A binder at this site has to cover exposed aromatic and aliphatic side chains while accommodating the charges beside them, arginines on one hand and glutamate on the other. The target is an AP complex mu/sigma subunit domain-containing protein from Batrachochytrium dendrobatidis, and the binder is a helical miniprotein of 63 residues. All structures and outcomes are computed, without experimental confirmation.

Target sequence: MAASNVTAGSGSPLALSCLVIATNQNRLRFARHWLPTIEPIATPTATPIIRPESLLEQTIIHECAKQPATKESGSFYAGASRVTFKRFASLNFMVVSTQSENQYAMLAFIQAFVEILSKYFGSFSEYHVIFHLEKIHLVLDEMVTAGFVVETNRDLILPTFAQLERNVMPAYT

Starting binder: DDEEEFLDLAFQAQVLLLDNKDHPNYKELKKKYSEIVEEFEKNPSNPKKPIKKLKKLIKEIKQ

Here is the predicted structure of the unmutated complex.
Amino acid sequence: MAASNVTAGSGSPLALSCLVIATNQNRLRFARHWLPTIEPIATPTATPIIRPESLLEQTIIHECAKQPATKESGSFYAGASRVTFKRFASLNFMVVSTQSENQYAMLAFIQAFVEILSKYFGSFSEYHVIFHLEKIHLVLDEMVTAGFVVETNRDLILPTFAQLERNVMPAYT
Amino acid sequence: DDEEEFLDLAFQAQVLLLDNKDHPNYKELKKKYSEIVEEFEKNPSNPKKPIKKLKKLIKEIKQ
Repeated sequence: MAASNVTAGSGSPLALSCLVIATNQNRLRFARHWLPTIEPIATPTATPIIRPESLLEQTIIHECAKQPATKESGSFYAGASRVTFKRFASLNFMVVSTQSENQYAMLAFIQAFVEILSKYFGSFSEYHVIFHLEKIHLVLDEMVTAGFVVETNRDLILPTFAQLERNVMPAYT
Repeated sequence: DDEEEFLDLAFQAQVLLLDNKDHPNYKELKKKYSEIVEEFEKNPSNPKKPIKKLKKLIKEIKQ
């Protein structure tokens, strides 16, 4: 699926705020943030905003855990945001966007991402996410730019990534 | 559980390494990380020594 084929129905590129991967025991294993998802606290009586990204990560992991374990994919609302999730290899892949984003286009993005990781690593698992975290980021760099999905075609991503992996062109790192 | 502790520390160490790519010893720190992971993979049921090494590595990255 090419990036030009993943749009929000009006020709606009699909936009996402962050991507989070967690285990079935709700342990964080990956987080990438492109766009802000939490509005600033205007009232000074509250505790300072410590890490809005960390709070968001914990919130969506917790809310995803409330979804039935037998539900392989779906979406739910978290405040002003929509969370789309897919379960794979005992991991929960969660992507956050505005409520106006098309959940089926977002699920197709997650499916493309999971397929690319599975093809690249073969027997993909939690260990690959942890031990090869930089490679996960590099795959996402090919797929997403400034929060917009720009490429989902595995036939374009995998050969480029494999070439960079061989360290033939260090400038790519 | 010791395996879970190792994996949580390994995730933390990877995040720290990625946040510190400009560290003057980055290549050496990354190599140490890879060696610790390899040691863990040889015997995942007994990760106490890899855990100790990983905690030391995390401190080194922060310095």

Each variant makes swaps in the working design, the best binder so far, which is initially the starting sequence.

## Variant 1

Compared with the working design, p.Gln14His with p.Val37Met produces much looser predicted binding. Gln14, on the binder's first helix, normally hydrogen-bonds to the backbone of target Ile130 and Phe131, while Val37, on its second, rests against that phenylalanine. The variant has no reliable bound structure, and this pair alone cannot show which swap is responsible.

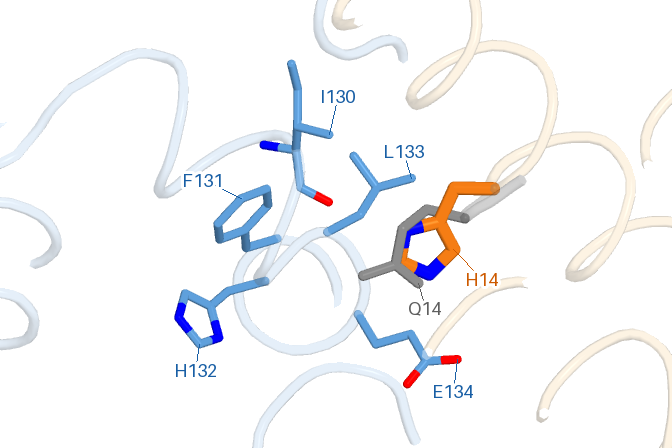
The p.Gln14His swap, with the old side chain gray, the new one orange, and target residues Ile130 to Glu134 blue. In every panel, a dashed line is a polar contact in that particular model; the text follows the consensus of the predictions, so the two can differ.

## Variant 2

The binder bearing p.Glu4Lys is predicted to underperform the working design severely. Glu4 forms a salt bridge with target Arg27, and without it no convincing complex emerges. Reversing the charge probably turns attraction into repulsion.

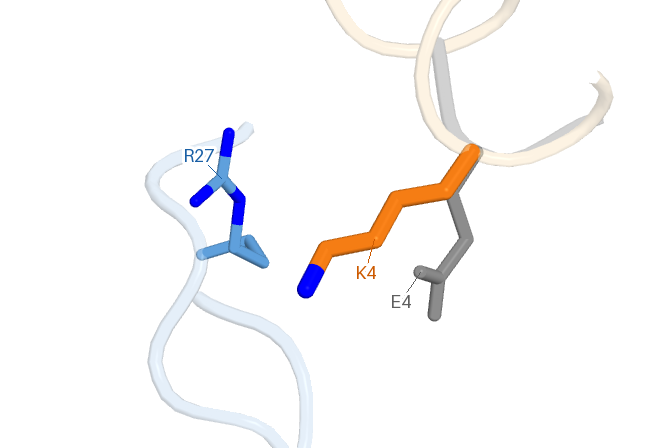
The p.Glu4Lys swap beside target Arg27.

## Variant 3

With p.Leu7Ile and p.Leu18Asn, modelled recognition of the target is far poorer. Along the first helix, Leu7 covers target Tyr127, Ile130 and Phe131, and Leu18 meets target Leu133 and Glu134. Altered branching or added polarity could explain why the variant fails to settle on the site.

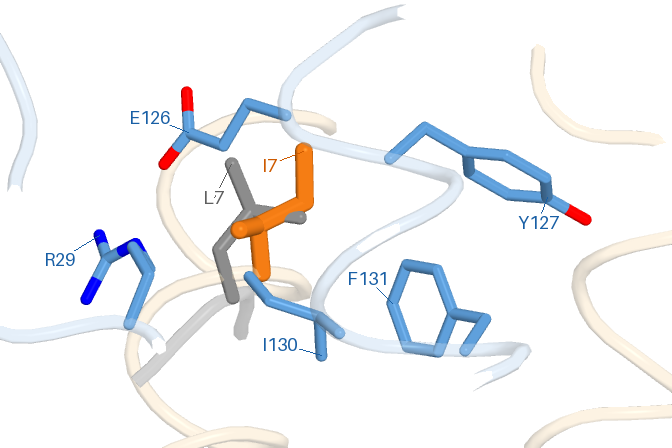
The p.Leu7Ile swap near target Tyr127, Ile130 and Phe131.

## Variant 4

For p.Gln14His alone, predicted binding is much higher, and this becomes the working design. His14 keeps the hydrogen bond to the target's Ile130 backbone, gives up that to Phe131, and gains one to Glu134. Its ring lies against target Phe131, His132 and Leu133, apparently more than repaying the loss of binder Lys21's salt bridge to Glu134. This implicates Met37 in the failure of variant 1.

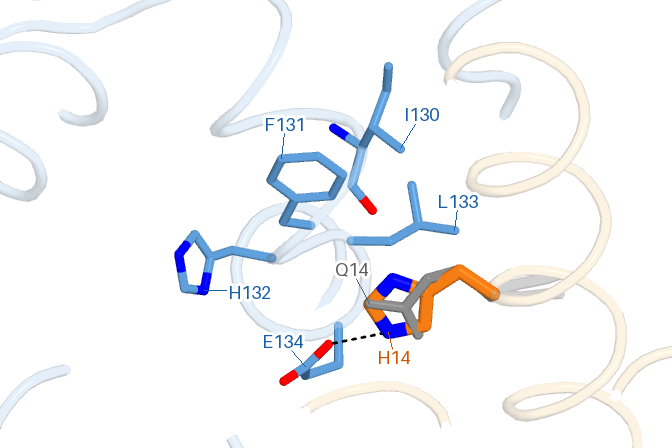
The p.Gln14His swap among target Ile130, Phe131, His132, Leu133 and Glu134.

## Variant 5

Here p.Phe11Leu with p.Val37Ile sharply lowers computed binding. Phe11, midway along the first helix, touches target Leu28, Arg29, Phe30, Ile130 and Leu133. Leucine may fill this space poorly, but the variant's placement is uncertain, and the change beside target Phe131 at position 37 could also contribute.

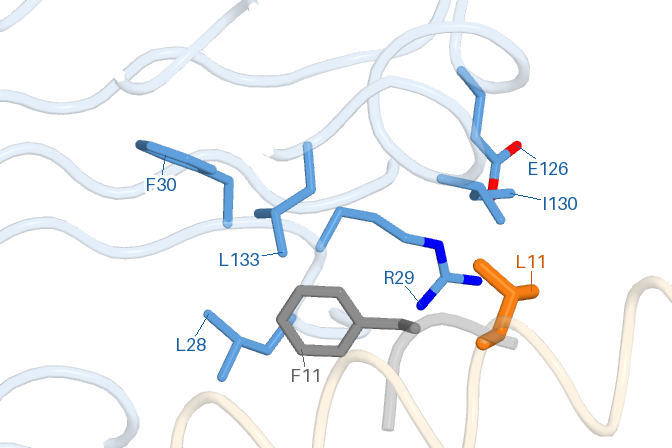
The p.Phe11Leu swap near target Leu28, Arg29, Phe30, Ile130 and Leu133.

## Variant 6

Carrying p.Ala10Leu and p.Phe40Tyr, the modelled complex appears far less stable than with the working design. Ala10 only grazes target Ile130 and Phe131, while second-helix Phe40 leans on target Tyr127 and Phe131. Crowding by leucine or a poorly accommodated hydroxyl is plausible, though no dependable structure distinguishes them.

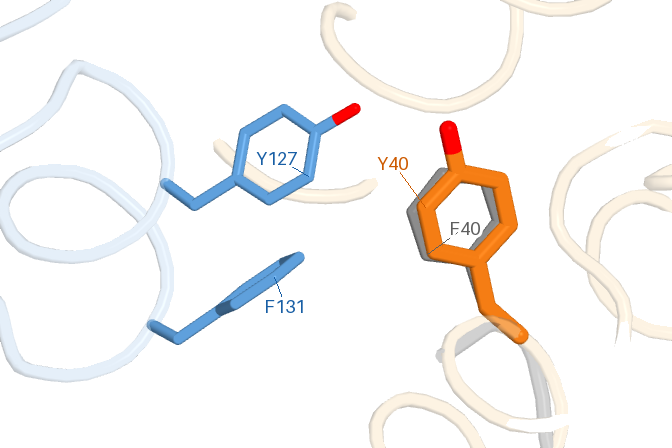
The p.Phe40Tyr swap, overlaid on the earlier pose, with target Tyr127 and Phe131.

## Variant 7

Relative to the working design, p.Leu7Tyr with p.Asp8Ser gives much looser predicted binding, with no clear binding mode. Serine removes the charge that pairs Asp8 with target Arg27 and Arg29, while tyrosine adds bulk where Leu7 meets target Tyr127, Ile130 and Phe131. Either could be costly.

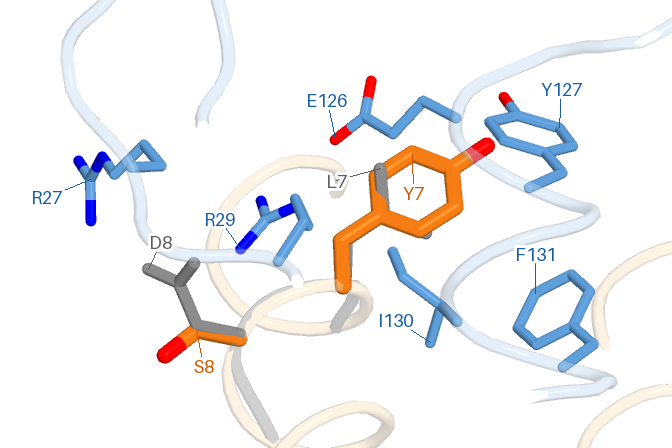
The p.Leu7Tyr and p.Asp8Ser swaps, overlaid on the earlier pose, with target Arg27, Arg29, Tyr127 and Ile130.

## Variant 8

The binder bearing p.Ala10Leu and p.Phe11Leu falls far below the working design in predicted binding and cannot be placed reliably. It gains bulk near target Ile130 and Phe131 and loses the ring that reaches target Leu28 to Phe30. Both swaps appear in earlier unsuccessful pairs, but neither is isolated.

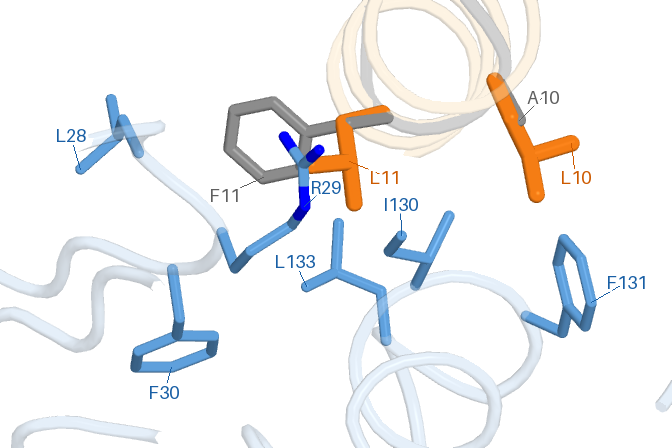
The p.Ala10Leu and p.Phe11Leu swaps, overlaid on the earlier pose, with target Phe30, Ile130 and Phe131.

## Variant 9

In the variant with p.Ala10Ile and p.Lys27Leu, computed recognition is far poorer, and the bound geometry is unresolved. Second-helix Lys27 has no persistent target contact, so suspicion falls on position 10, where isoleucine may crowd target Ile130 and Phe131.

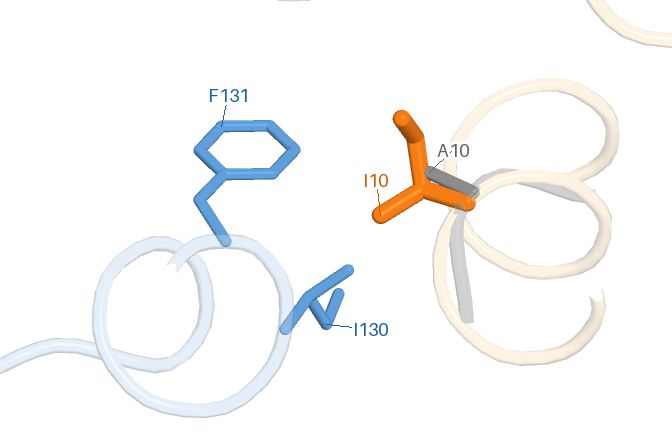
The p.Ala10Ile swap, overlaid on the earlier pose, with target Ile130 and Phe131.

## Variant 10

For p.Phe11Met with p.Phe40Asn, expected binding is much lower. The binder loses one ring facing target Phe30 and its neighbours, and another facing target Tyr127 and Phe131. Reduced aromatic packing is a likely cause, although no trustworthy complex is available to inspect.

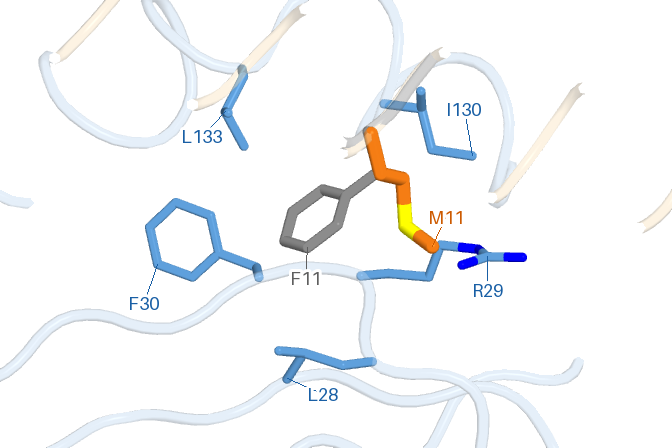
The p.Phe11Met swap, overlaid on the earlier pose, with target Leu28, Arg29, Phe30 and Ile130.

## Variant 11

Here p.Phe11Tyr with p.Ser34Lys raises predicted binding, and both enter the working design. Tyr11 preserves the aromatic packing against target Leu28, Arg29, Phe30, Ile130 and Leu133, and second-helix position 34 makes no consistent contact before or after. These unchanged contacts do not explain the gain.

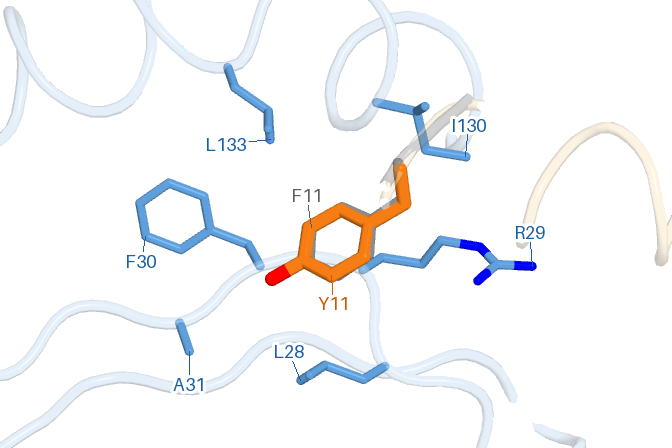
The p.Phe11Tyr swap near target Leu28 to Ala31, Ile130 and Leu133.

## Variant 12

Carrying p.Ala10Trp and p.Lys30Trp, the computed complex appears much less stable and lacks a definite arrangement. Binder Ala10 lightly brushes target Ile130 and Phe131, as binder Lys30 does target Glu134. Such light contact need not mean there is room for tryptophan.

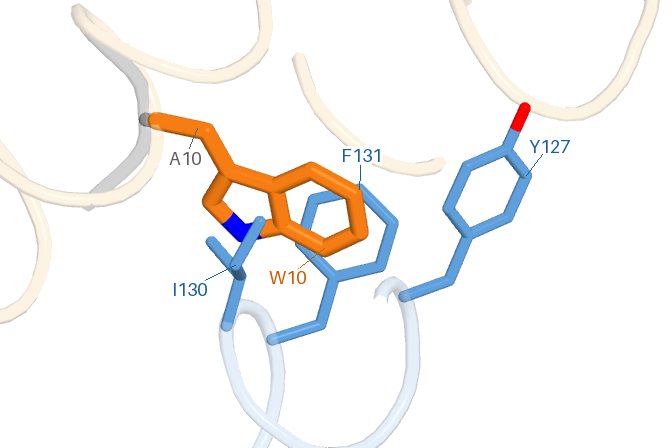
The p.Ala10Trp swap, overlaid on the earlier pose, with target Tyr127, Ile130 and Phe131.

## Variant 13

Against the working design, p.Leu7Ile with p.Ala10Gln produces far looser modelled binding and no credible docking. Isoleucine may disturb the fit of position 7 against target Tyr127 and Ile130. Glutamine is another enlargement of Ala10, consistent with limited space there regardless of polarity.

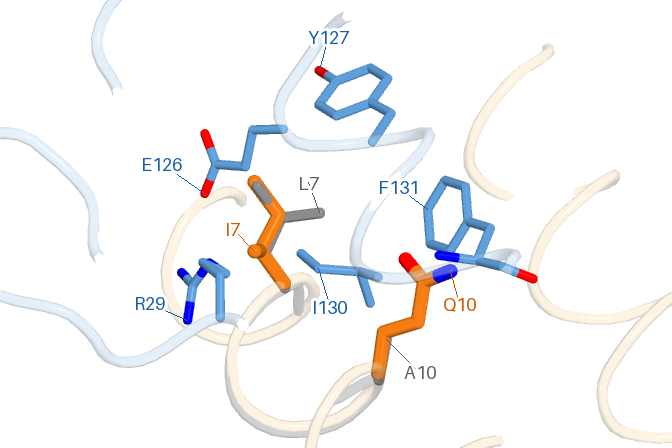
The p.Leu7Ile and p.Ala10Gln swaps, overlaid on the earlier pose, with target Tyr127, Ile130 and Phe131.

## Variant 14

The binder bearing only p.Leu18Asn is predicted to do far worse than the working design, finding no well-defined position. Short, polar asparagine presumably cannot replace leucine's packing against target Leu133 and Glu134. This swap could also account for variant 3.

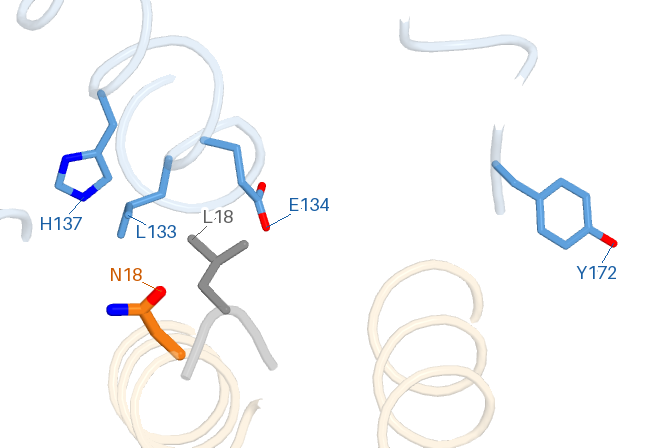
The p.Leu18Asn swap near target Leu133, Glu134, His137 and Tyr172.

## Variant 15

With p.Leu18Tyr and p.Val37Phe, predicted recognition is better, and both join the working design. Tyr18 retains target Leu133 and Glu134 and reaches His137, while Phe37 extends from target Phe131 to Tyr127 and Ile130. Broader coverage by the rings plausibly helps, though neither can be credited separately.

Nearby packing also shifts. Binder His14, Lys34 and Glu41 now press against target Glu134, Phe131 and Tyr127, respectively, while binder Phe6, Tyr11 and His14 release target Phe131, Leu133 and His132.

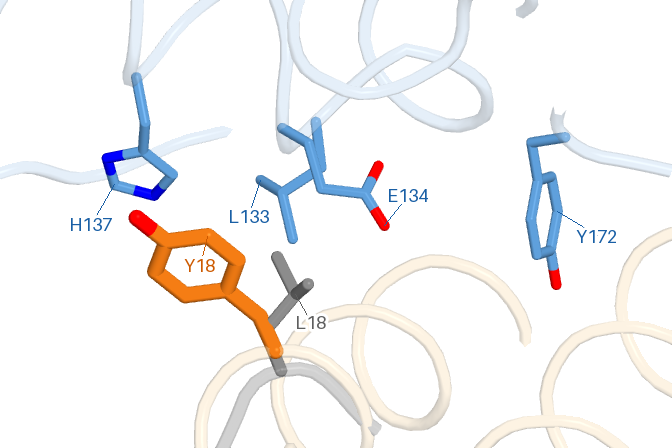
The p.Leu18Tyr swap near target Leu133, Glu134, His137 and Tyr172.

## Variant 16

For p.Leu7Tyr with p.Lys30His, computed binding is lower. Tyr7 keeps target Ile130 but trades Tyr127 for Glu126, and binder Glu3 and Phe40 also lose hold of Tyr127. Meanwhile, the salt bridge that Lys30 now makes with target Glu134 becomes a hydrogen bond. Either disruption could explain the decline.

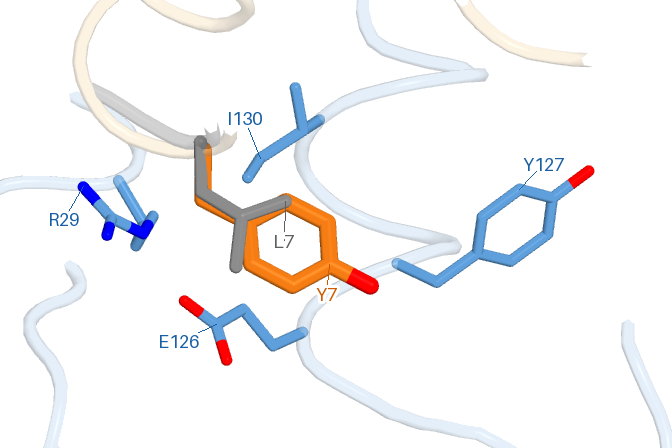
The p.Leu7Tyr swap near target Arg29, Glu126, Tyr127 and Ile130.

## Variant 17

Here p.Glu3Leu with p.Phe37Met greatly lowers predicted binding. At the start of the first helix, leucine cannot reproduce Glu3's hydrogen bond to target Tyr127 and makes no lasting contact. Met37 keeps target Tyr127 and Phe131 but loses Ile130, and binder Lys34 leaves Phe131. Both the polar and the packing losses may matter.

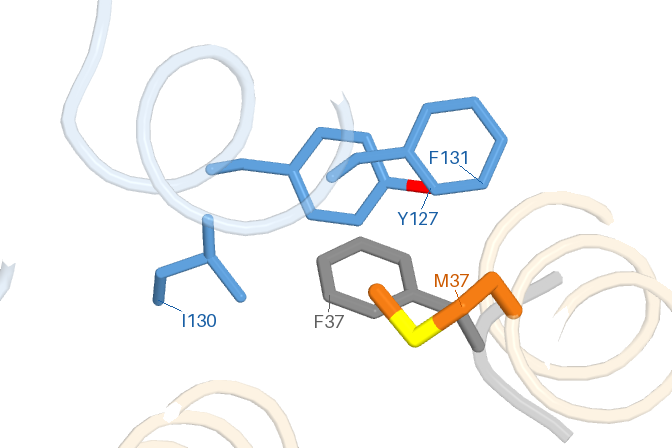
The p.Phe37Met swap beside target Tyr127, Ile130 and Phe131.

## Variant 18

Carrying p.Glu3Val and p.Pro44Tyr, the modelled complex appears less stable than with the working design. Tyr44, in a binder loop, rests on target Tyr127, which proline only skims. However, Val3 cannot hydrogen-bond to Tyr127, and binder Phe40 loses contact with it, so the new packing seems insufficient compensation.

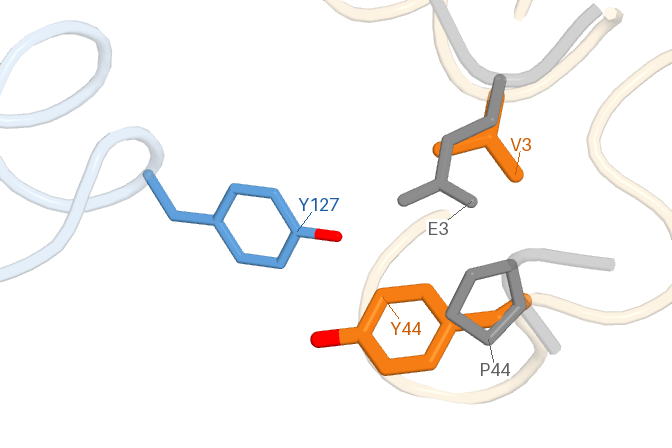
The p.Glu3Val and p.Pro44Tyr swaps beside target Tyr127.

## What the predictions favor

The best design is variant 15, which carries p.Phe11Tyr, p.Gln14His, p.Leu18Tyr, p.Ser34Lys and p.Val37Phe. Its interface is confidently modelled, and its predicted binding is far better than that of the starting binder.

Final binder: DDEEEFLDLAYQAHVLLYDNKDHPNYKELKKKYKEIFEEFEKNPSNPKKPIKKLKKLIKEIKQ

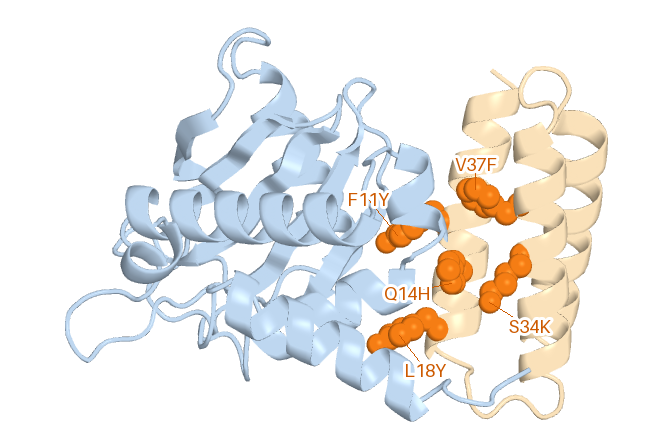
The final complex, with the target pale blue, the binder pale orange, and side chains that differ from the start as orange spheres.

The predictions favor a largely aromatic binder face: Tyr11 against target Leu28 to Phe30, with a hydrogen bond to the Ala31 backbone; Tyr18 against target Leu133, Glu134 and His137; and Phe37, Phe40 and Leu7 around the target patch of Tyr127, Ile130 and Phe131. Histidine at position 14, which combines packing with hydrogen bonds to target Ile130 and Glu134, is the only improvement traced to a single swap.

Around this core, they favor complementary polar groups: Glu4 and Asp8 for the target arginines, Lys30 for target Glu134, and Glu3 for target Tyr127. The clearest things to avoid are lysine at position 4 and asparagine at 18. Paired swaps also argue, less directly, against enlarging Ala10, replacing Glu3, Leu7 or Asp8, removing the ring at 11, altering Phe40, or placing methionine at 37.